The target is a 2Fe-2S ferredoxin-type domain-containing protein from Sulfuriferula, possibly a single domain of it: MCEVFAMGNVSFVGMKLPDRIQVDVDHDAGGSLLDLAREHRIPLPCDCMRGNCGACAVKVAPLRCETSMIRLSARERYLLLTAGKISKVQYHADSLPDHPPLWRLACEYQVADEKIMVAF

The starting design is a 70-residue minibinder: PPHRRRSRAERRRADRRIEAAIRLLDALMRRFRAMMERNGGEGAEEAEEMFWALLDRVFAMLREMVRRRQ

Co-folded model of the target and the binder:
């Protein structure tokens, strides 16, 4: 469970998604959550087409045993702050723990060899 | 680390608990959606806040179960 996986696994849950959707991702698939969602026709709430508005914010819950410290780009922090998804304290932090689950922009989250749950 | 390695049987029991927690999540999502449909979206801001708070608690529970599984 805490070891390096040969494949990634992403479970999508959402208020407008009738059932949880689970997707296995090859370890070579280095795309974003947005790319993955589009490929599988997951209706993320991203209406801006290019992620300019922060509307593609999703909550990401990694299912690994260790907490990682995540560095968010200045752009991601700004958009999440203006969308009300992170606090001013989080905005100014150099890095954030990935537990409790963080809001992330789907276009900025790169899918890895990990098991995560994504809520929108 | 003071903990011994989990046996195969212990890991299977932990995996079953994780699966049950995921089924609980699925049931809670269905209940929440049904509640929103009955209310016609009234009180949506408060309901959404409650939903995210509940979801955070479920995710924290799942995370802890994964930690204990190893």
């Amino acid at each position: 469970m805490c070891e390096v996986f040969a494949m990634g696994n992403v479970s999508f849950v959402g208020m407008k998604l009738p059932d949880r959707i689970q997707v296995d991702v090859d370890h070579d698939a280095g795309g974003s959550l947005l790319d993955l969602a589009r490929e599988h026709r997951i209706p993320l709430p991203c209406d801006c087409m290019r992620g300019n508005c922060g509307a593609c914010a999703v909550k990401v819950a990694p299912l690994r045993c260790e907490t990682s410290m995540i560095r968010l780009s200045a752009r991601e922090r700004y958009l999440l702050l203006t969308a009300g998804k992170i606090s001013k304290v989080q905005y100014h932090a150099d890095s954030l723990p990935d537990h409790p689950p963080l809001w992330r922009l789907a276009c900025e989250y790169q899918v890895a060899d990990e098991k995560i749950m994504v809520a929108f | 680390p003071p903990h011994r390695r989990r046996s195969r049987a212990e890991r299977r029991r932990a995996d079953r608990r994780i699966e049950a927690a995921i089924r609980l999540l699925d049931a809670l999502m269905r209940r929440f959606r049904a509640m929103m449909e009955r209310n016609g979206g009234e009180g949506a801001e408060e309901a959404e806040e409650m939903f995210w708070a509940l979801l955070d608690r479920v995710f924290a529970m799942l995370r802890e179960m994964v930690r204990r599984r190893q």

The binder's two helices cover a largely nonpolar site that includes target Met15, Ala61, Trp103, Met117 and Ala119. Binder Asp26 and Asp56 form salt bridges with target Arg20 and Lys59, respectively, and the end of helix 2 meets the target loop from Leu63 to Thr67.

All structures, and all verdicts on binding, are computed rather than measured. Each mutant is made from and compared with the reference, the best design so far.

## Mutant 1

Q: What do E48S and R67L do in helix 2?

A: Predicted affinity is about the same, so neither is kept. Ser48 gives up contact with target Met15. Leu67 cannot make arginine's hydrogen bond to the target Cys65 backbone, but rests against Cys65, Glu66 and His99, which may compensate.

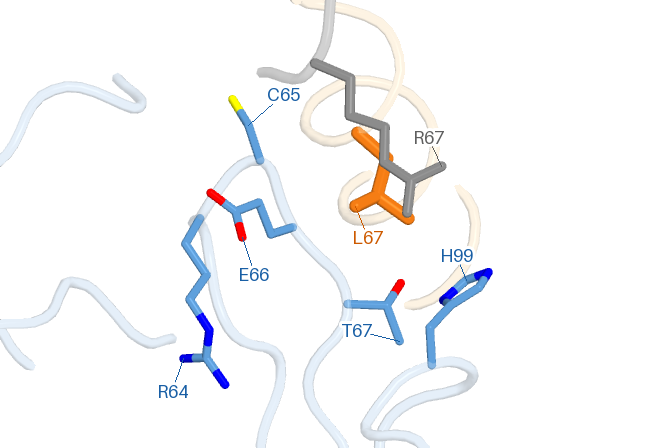
R67L beside target Cys65, Glu66 and His99, with the old side chain gray, the new one orange and target residues blue. Throughout, dashed lines are the polar contacts of just the one model drawn; the text follows the consensus of the predictions, so the two can differ.

## Mutant 2

Q: How does V66T, late in helix 2, fare?

A: It gives a better predicted binder, which becomes the reference. Valine lies against target Leu63 and Arg64, whereas the more polar threonine meets Cys65. The pose shifts, bringing binder Arg6, Ala14 and Ile18 to target Glu66, Cys65 and Leu63, respectively. The gain may come from this repositioning.

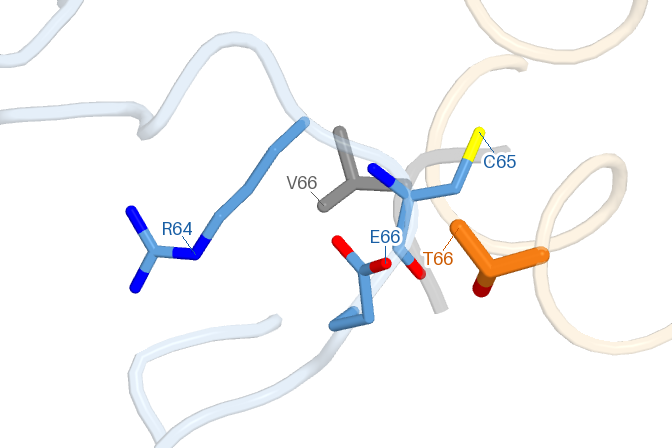
V66T near target Arg64, Cys65 and Glu66, with the old binder overlaid on the new pose.

## Mutant 3

Q: What follows from A47V in helix 2?

A: Predicted affinity is far lower. Alanine only grazes target Met15, while valine presses against it. That contact does not explain the loss, though valine's branched side chain may crowd the spot or suit the helix less well.

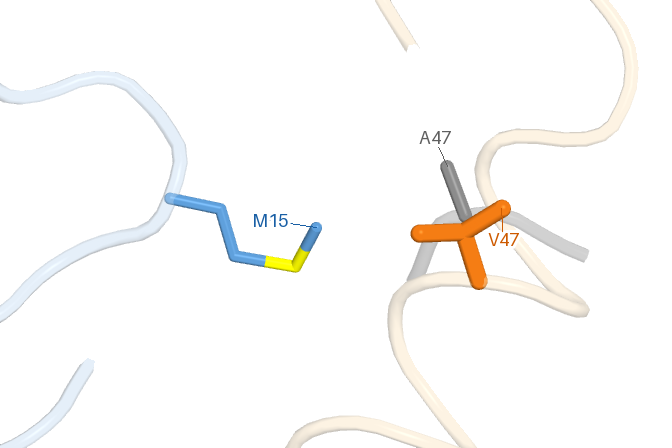
A47V beside target Met15.

## Mutant 4

Q: What about I22V with L25E in helix 1?

A: The pair is expected to hurt badly. Val22 contacts target Arg20, but Glu25 loses leucine's contact with target Met117. A charge facing nonpolar surface is a plausible cause, although the two mutations are not separated.

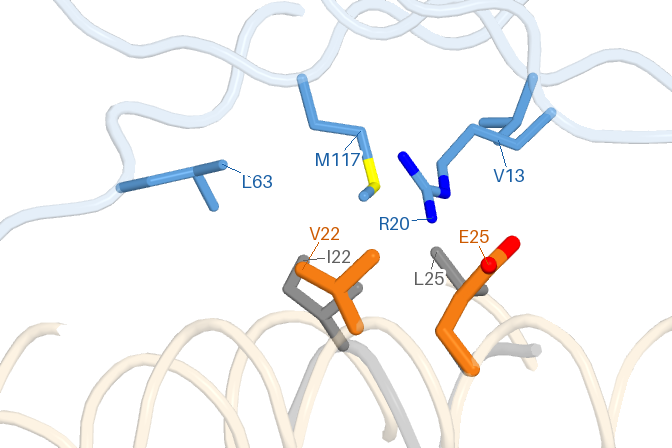
I22V and L25E with target Val13, Arg20 and Met117.

## Mutant 5

Q: Does R6L, in the binder's opening loop, matter?

A: Predicted binding hardly changes, and the reference stands. Leucine gives up the salt bridge to target Glu66, suggesting that this charge pair contributes little.

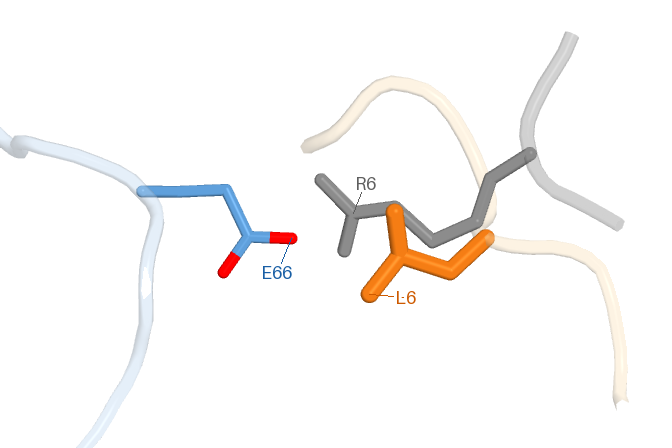
R6L near target Glu66.

## Mutant 6

Q: What happens with F51L in helix 2?

A: This mutant is a poorer predicted binder. Phenylalanine spans target Val13, Gly14 and Met15, while leucine reaches only Met15. The pose also shifts, parting binder Ala14 from target Cys65 and binder Ile18 from target Leu63, so size alone may not be the cause.

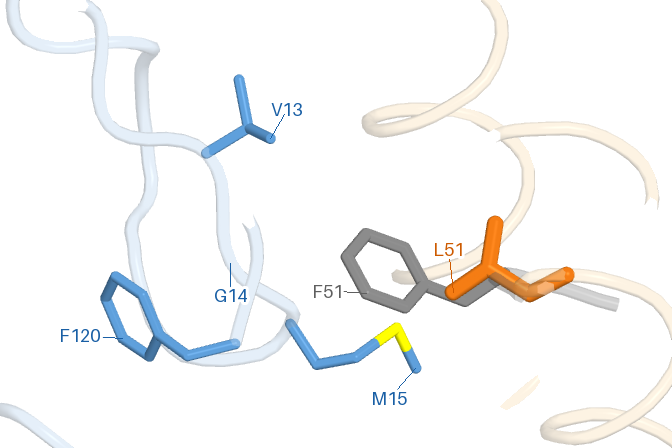
F51L with target Val13, Gly14 and Met15.

## Mutant 7

Q: And F51D at the same position?

A: Predicted affinity is lower. Aspartate holds none of the ring's contacts with target Val13 to Met15, and the pose again moves. A short, charged side chain probably suits this nonpolar patch poorly.

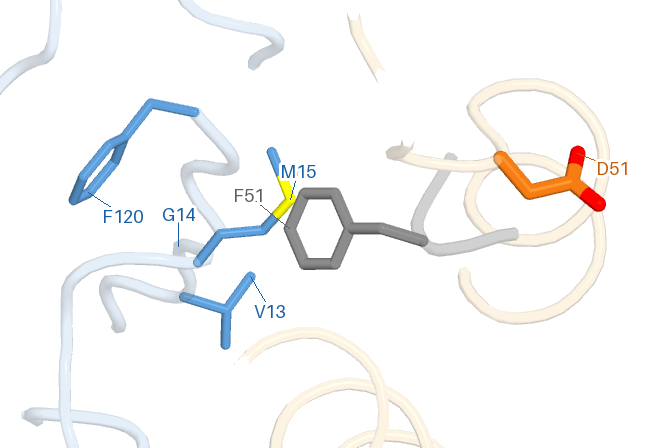
F51D with target Val13, Gly14 and Met15.

## Mutant 8

Q: What is the effect of I22R in helix 1?

A: It is expected to hurt greatly. Isoleucine lightly brushes target Arg20, Leu63 and Met117. Arginine gains a hydrogen bond to target Asn9 but lies against target Arg20, where repulsion between like charges probably outweighs that bond.

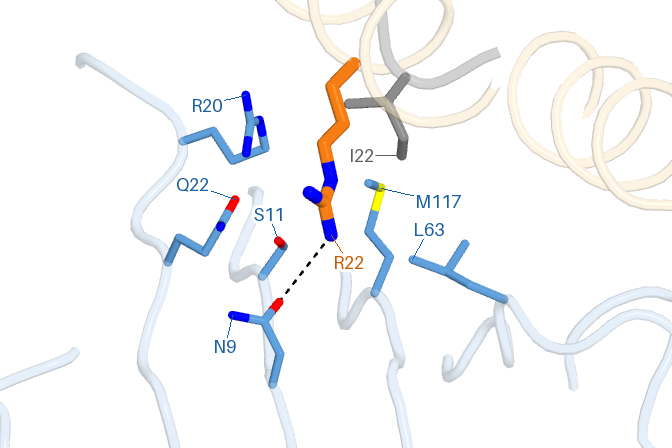
I22R among target Asn9, Arg20 and Met117.

## Mutant 9

Q: How do I18K and I22V fare together in helix 1?

A: They make a far poorer predicted binder. Ile18 rests on target Leu63 and Arg64; lysine trades that packing for a hydrogen bond to the Leu63 backbone. Val22 again meets target Arg20. Lost nonpolar contact may matter, but either mutation could contribute.

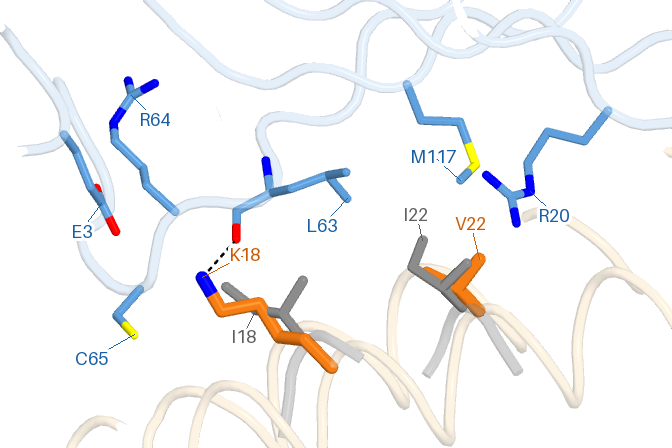
I18K and I22V with target Arg20, Leu63 and Arg64.

## Mutant 10

Q: What if I18K comes with D15V instead?

A: Predicted affinity is much lower. Binder position 15 has no lasting target contact before or after. Lys18 touches target Leu63 and bonds to its backbone, but no longer reaches Arg64. Being shared with the previous mutant, the lysine is the likelier cause.

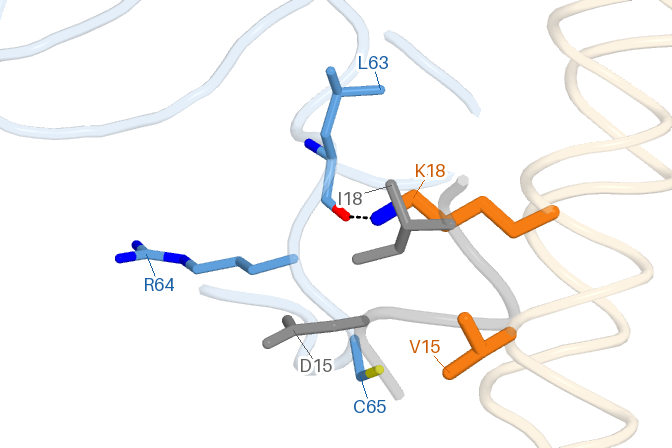
I18K and D15V with target Leu63, Arg64 and Cys65.

## Mutant 11

Q: What do L25M and T66I, one in each helix, do?

A: Predicted affinity is higher, and this mutant becomes the reference. Met25 keeps leucine's contact with target Met117. Ile66 covers target Leu63, Arg64 and Cys65, where threonine meets only Cys65. Broader nonpolar packing may explain the gain, though neither mutation is tested alone. Binder Leu55 and Phe59 also pick up target Val13 and Met117, respectively, while the binder's Arg6, Ala14 and Ile18 contacts from mutant 2 disappear.

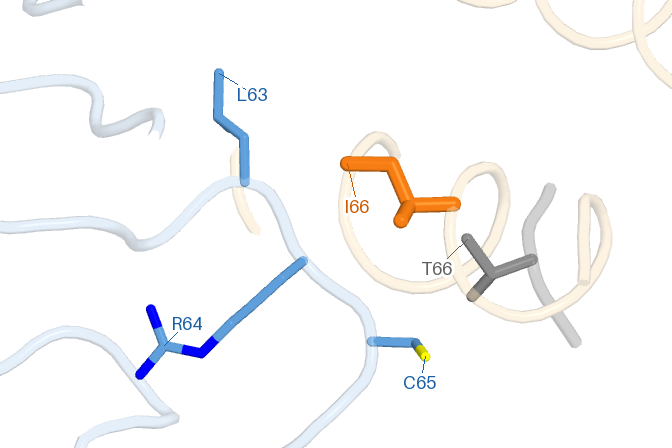
T66I with target Leu63, Arg64 and Cys65, the old binder overlaid on the new pose.

## Mutant 12

Q: How does L62I in helix 2 compare?

A: It is expected to hurt. Leucine has no stable target contact and isoleucine merely skims target Leu63, so the contacts leave this result unexplained.

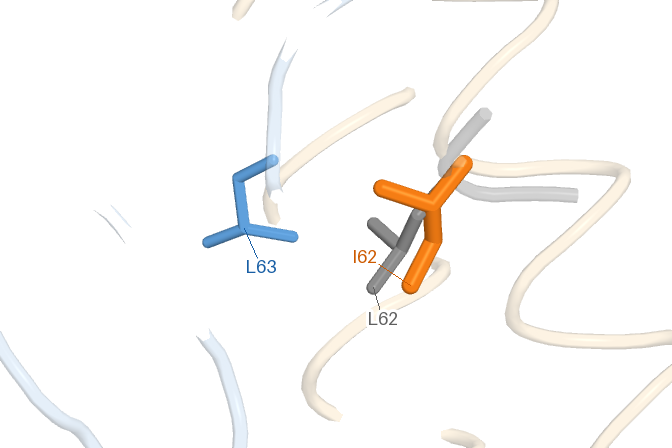
L62I near target Leu63.

## Mutant 13

Q: What does I18K do alone?

A: The result is a much poorer predicted binder. In this reference Ile18 makes no persistent target contact, and lysine scarcely reaches target Leu63. The mutation is thus costly by itself, for a reason that lost packing cannot supply here.

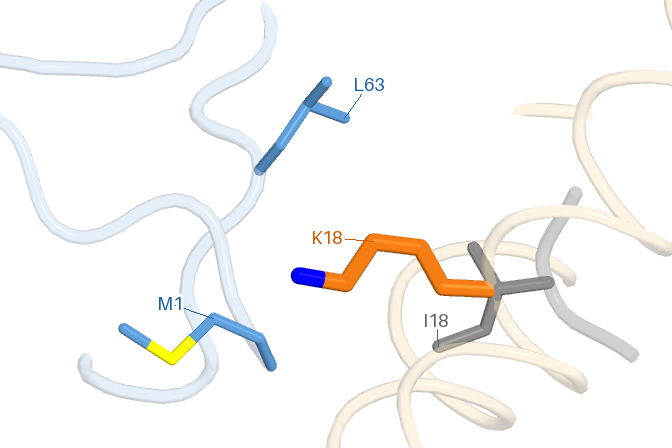
I18K near target Met1 and Leu63.

## Mutant 14

Q: What comes of F51W with L55T in helix 2?

A: Predicted affinity drops. Trp51 keeps target Gly14 and Met15, adding Val13 and a hydrogen bond to the Phe120 backbone. Thr55, however, loses leucine's hold on target Val13 and Ala119. That loss may outweigh the larger ring's gains, but the effects are not separated.

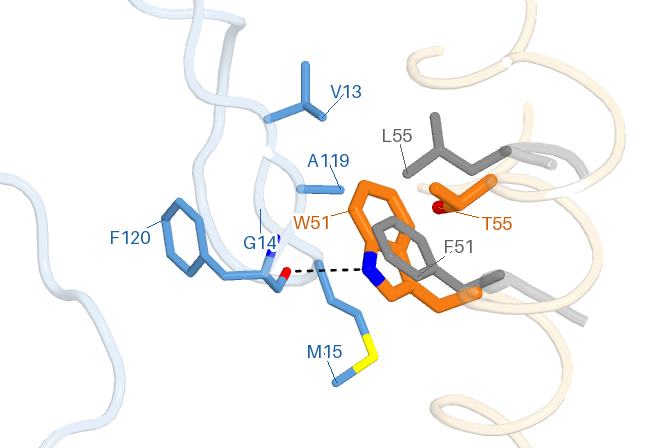
F51W and L55T with target Val13, Met15, Ala119 and Phe120.

## Mutant 15

Q: How does F51M fare?

A: Expected binding is about level, and Phe51 stays. Methionine keeps target Met15 but loses Gly14. Binder Met29 now reaches target Val13, Gly14 and Met15, perhaps filling in for the ring.

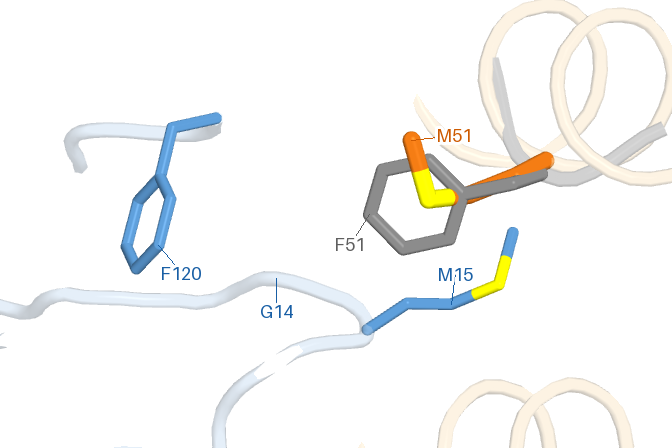
F51M with target Gly14, Met15 and Phe120.

## Mutant 16

Q: What about D15Q with I22M in helix 1?

A: Together they give a poorer predicted binder. Gln15 just grazes target Lys115, and Met22 adds target Met117 to the existing Arg20 contact. These added contacts do not account for the decline.

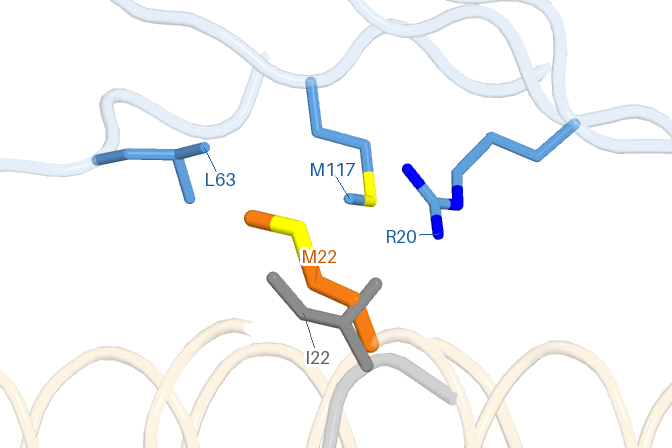
I22M with target Arg20, Leu63 and Met117.

## Mutant 17

Q: Does R30N in helix 1 change anything?

A: Predicted affinity is lower. Arginine sits at the fringe of target Pro18 and Asp19, while asparagine brushes only Pro18. A lost attraction to Asp19 may contribute, as may reduced packing by binder Phe51 and Leu55.

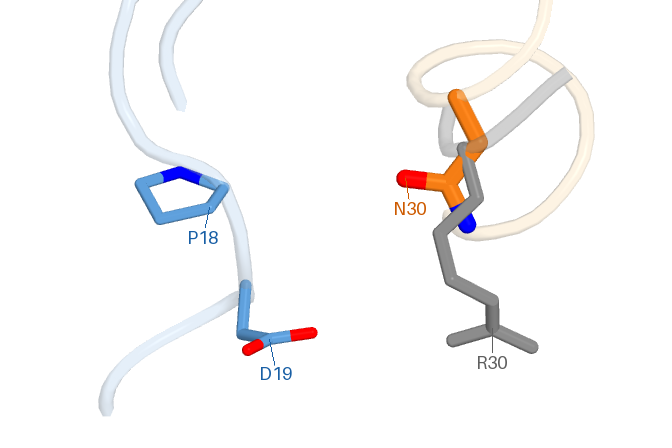
R30N near target Pro18 and Asp19.

## Mutant 18

Q: What happens with F51V?

A: Predicted affinity is essentially unchanged, so the reference stands. Valine retains target Met15 without Gly14, and binder Met29 again covers target Val13 to Met15. The ring seems dispensable here; the loss with leucine arises in a different reference and comes with a shifted pose.

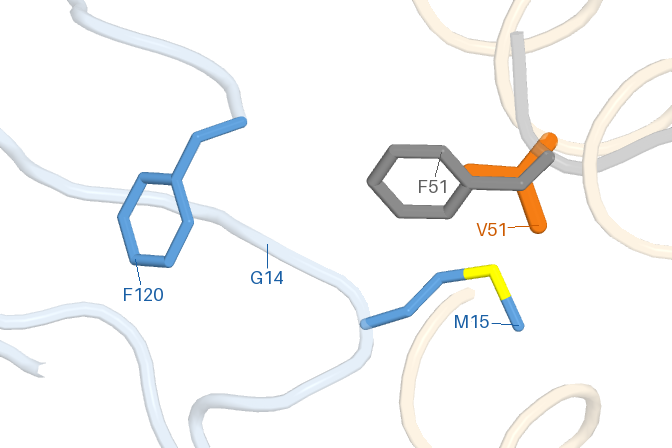
F51V with target Gly14, Met15 and Phe120.

## Mutant 19

Q: What do D15N in helix 1 and F59P in helix 2 do?

A: They are expected to hurt severely. Binder position 15 remains without a lasting contact. Phe59 covers target Ala61, Pro101, Met117 and Ala119, whereas proline meets only His99 and Pro101, and the pose shifts. Proline is the likelier cause, since it removes a central ring and tends to disrupt helices.

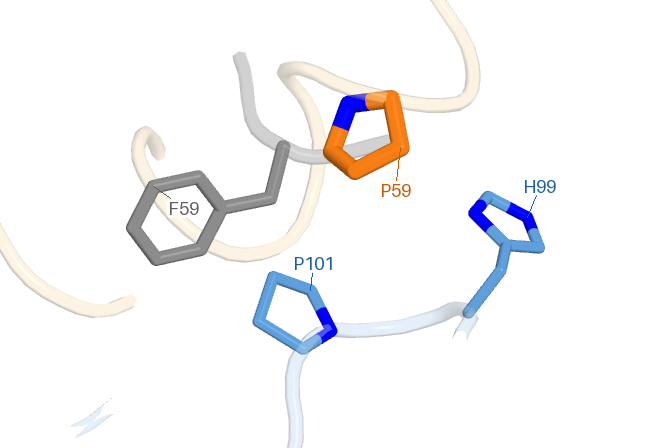
F59P near target His99 and Pro101, with the old binder overlaid on the new pose.

## The resulting design

The best design is mutant 11, a far better predicted binder than the start, with a confidently modelled interface. Its net mutations are L25M and V66I: PPHRRRSRAERRRADRRIEAAIRLMDALMRRFRAMMERNGGEGAEEAEEMFWALLDRVFAMLREMIRRRQ

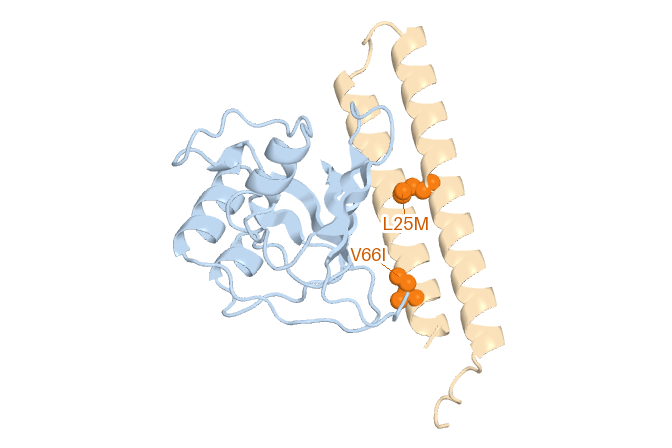
The final complex, with the target pale blue, the binder pale orange and side chains changed from the start as orange spheres.

## What the target wants

The predictions favor a nonpolar core. Binder Trp52 lies on target Lys59, Trp103, Ala119 and Phe120, and binder Phe59 on target Ala61, Pro101, Met117 and Ala119. Beside these rings, the binder's Met25, Leu55 and Ile66 cover target Met117, Val13 and the Leu63 loop, respectively. Binder Phe32 and Phe51 meet target Met15, and in the final design position 51 also tolerates methionine or valine.

Polar contacts frame this core. Binder Asp26 and Asp56 pair with target Arg20 and Lys59, while binder Arg33 and Arg63 hydrogen-bond to the target's backbone. Like Phe32 and Trp52, these four are never mutated, so their value is inferred from the modelled structure.

On the binder, the predictions favor keeping Ile18, Ile22, Arg30, Ala47 and Leu62, however modest their contacts. They disfavor lysine at 18, arginine at 22, valine at 47 and aspartate at 51, and probably also glutamate at 25 and proline at 59.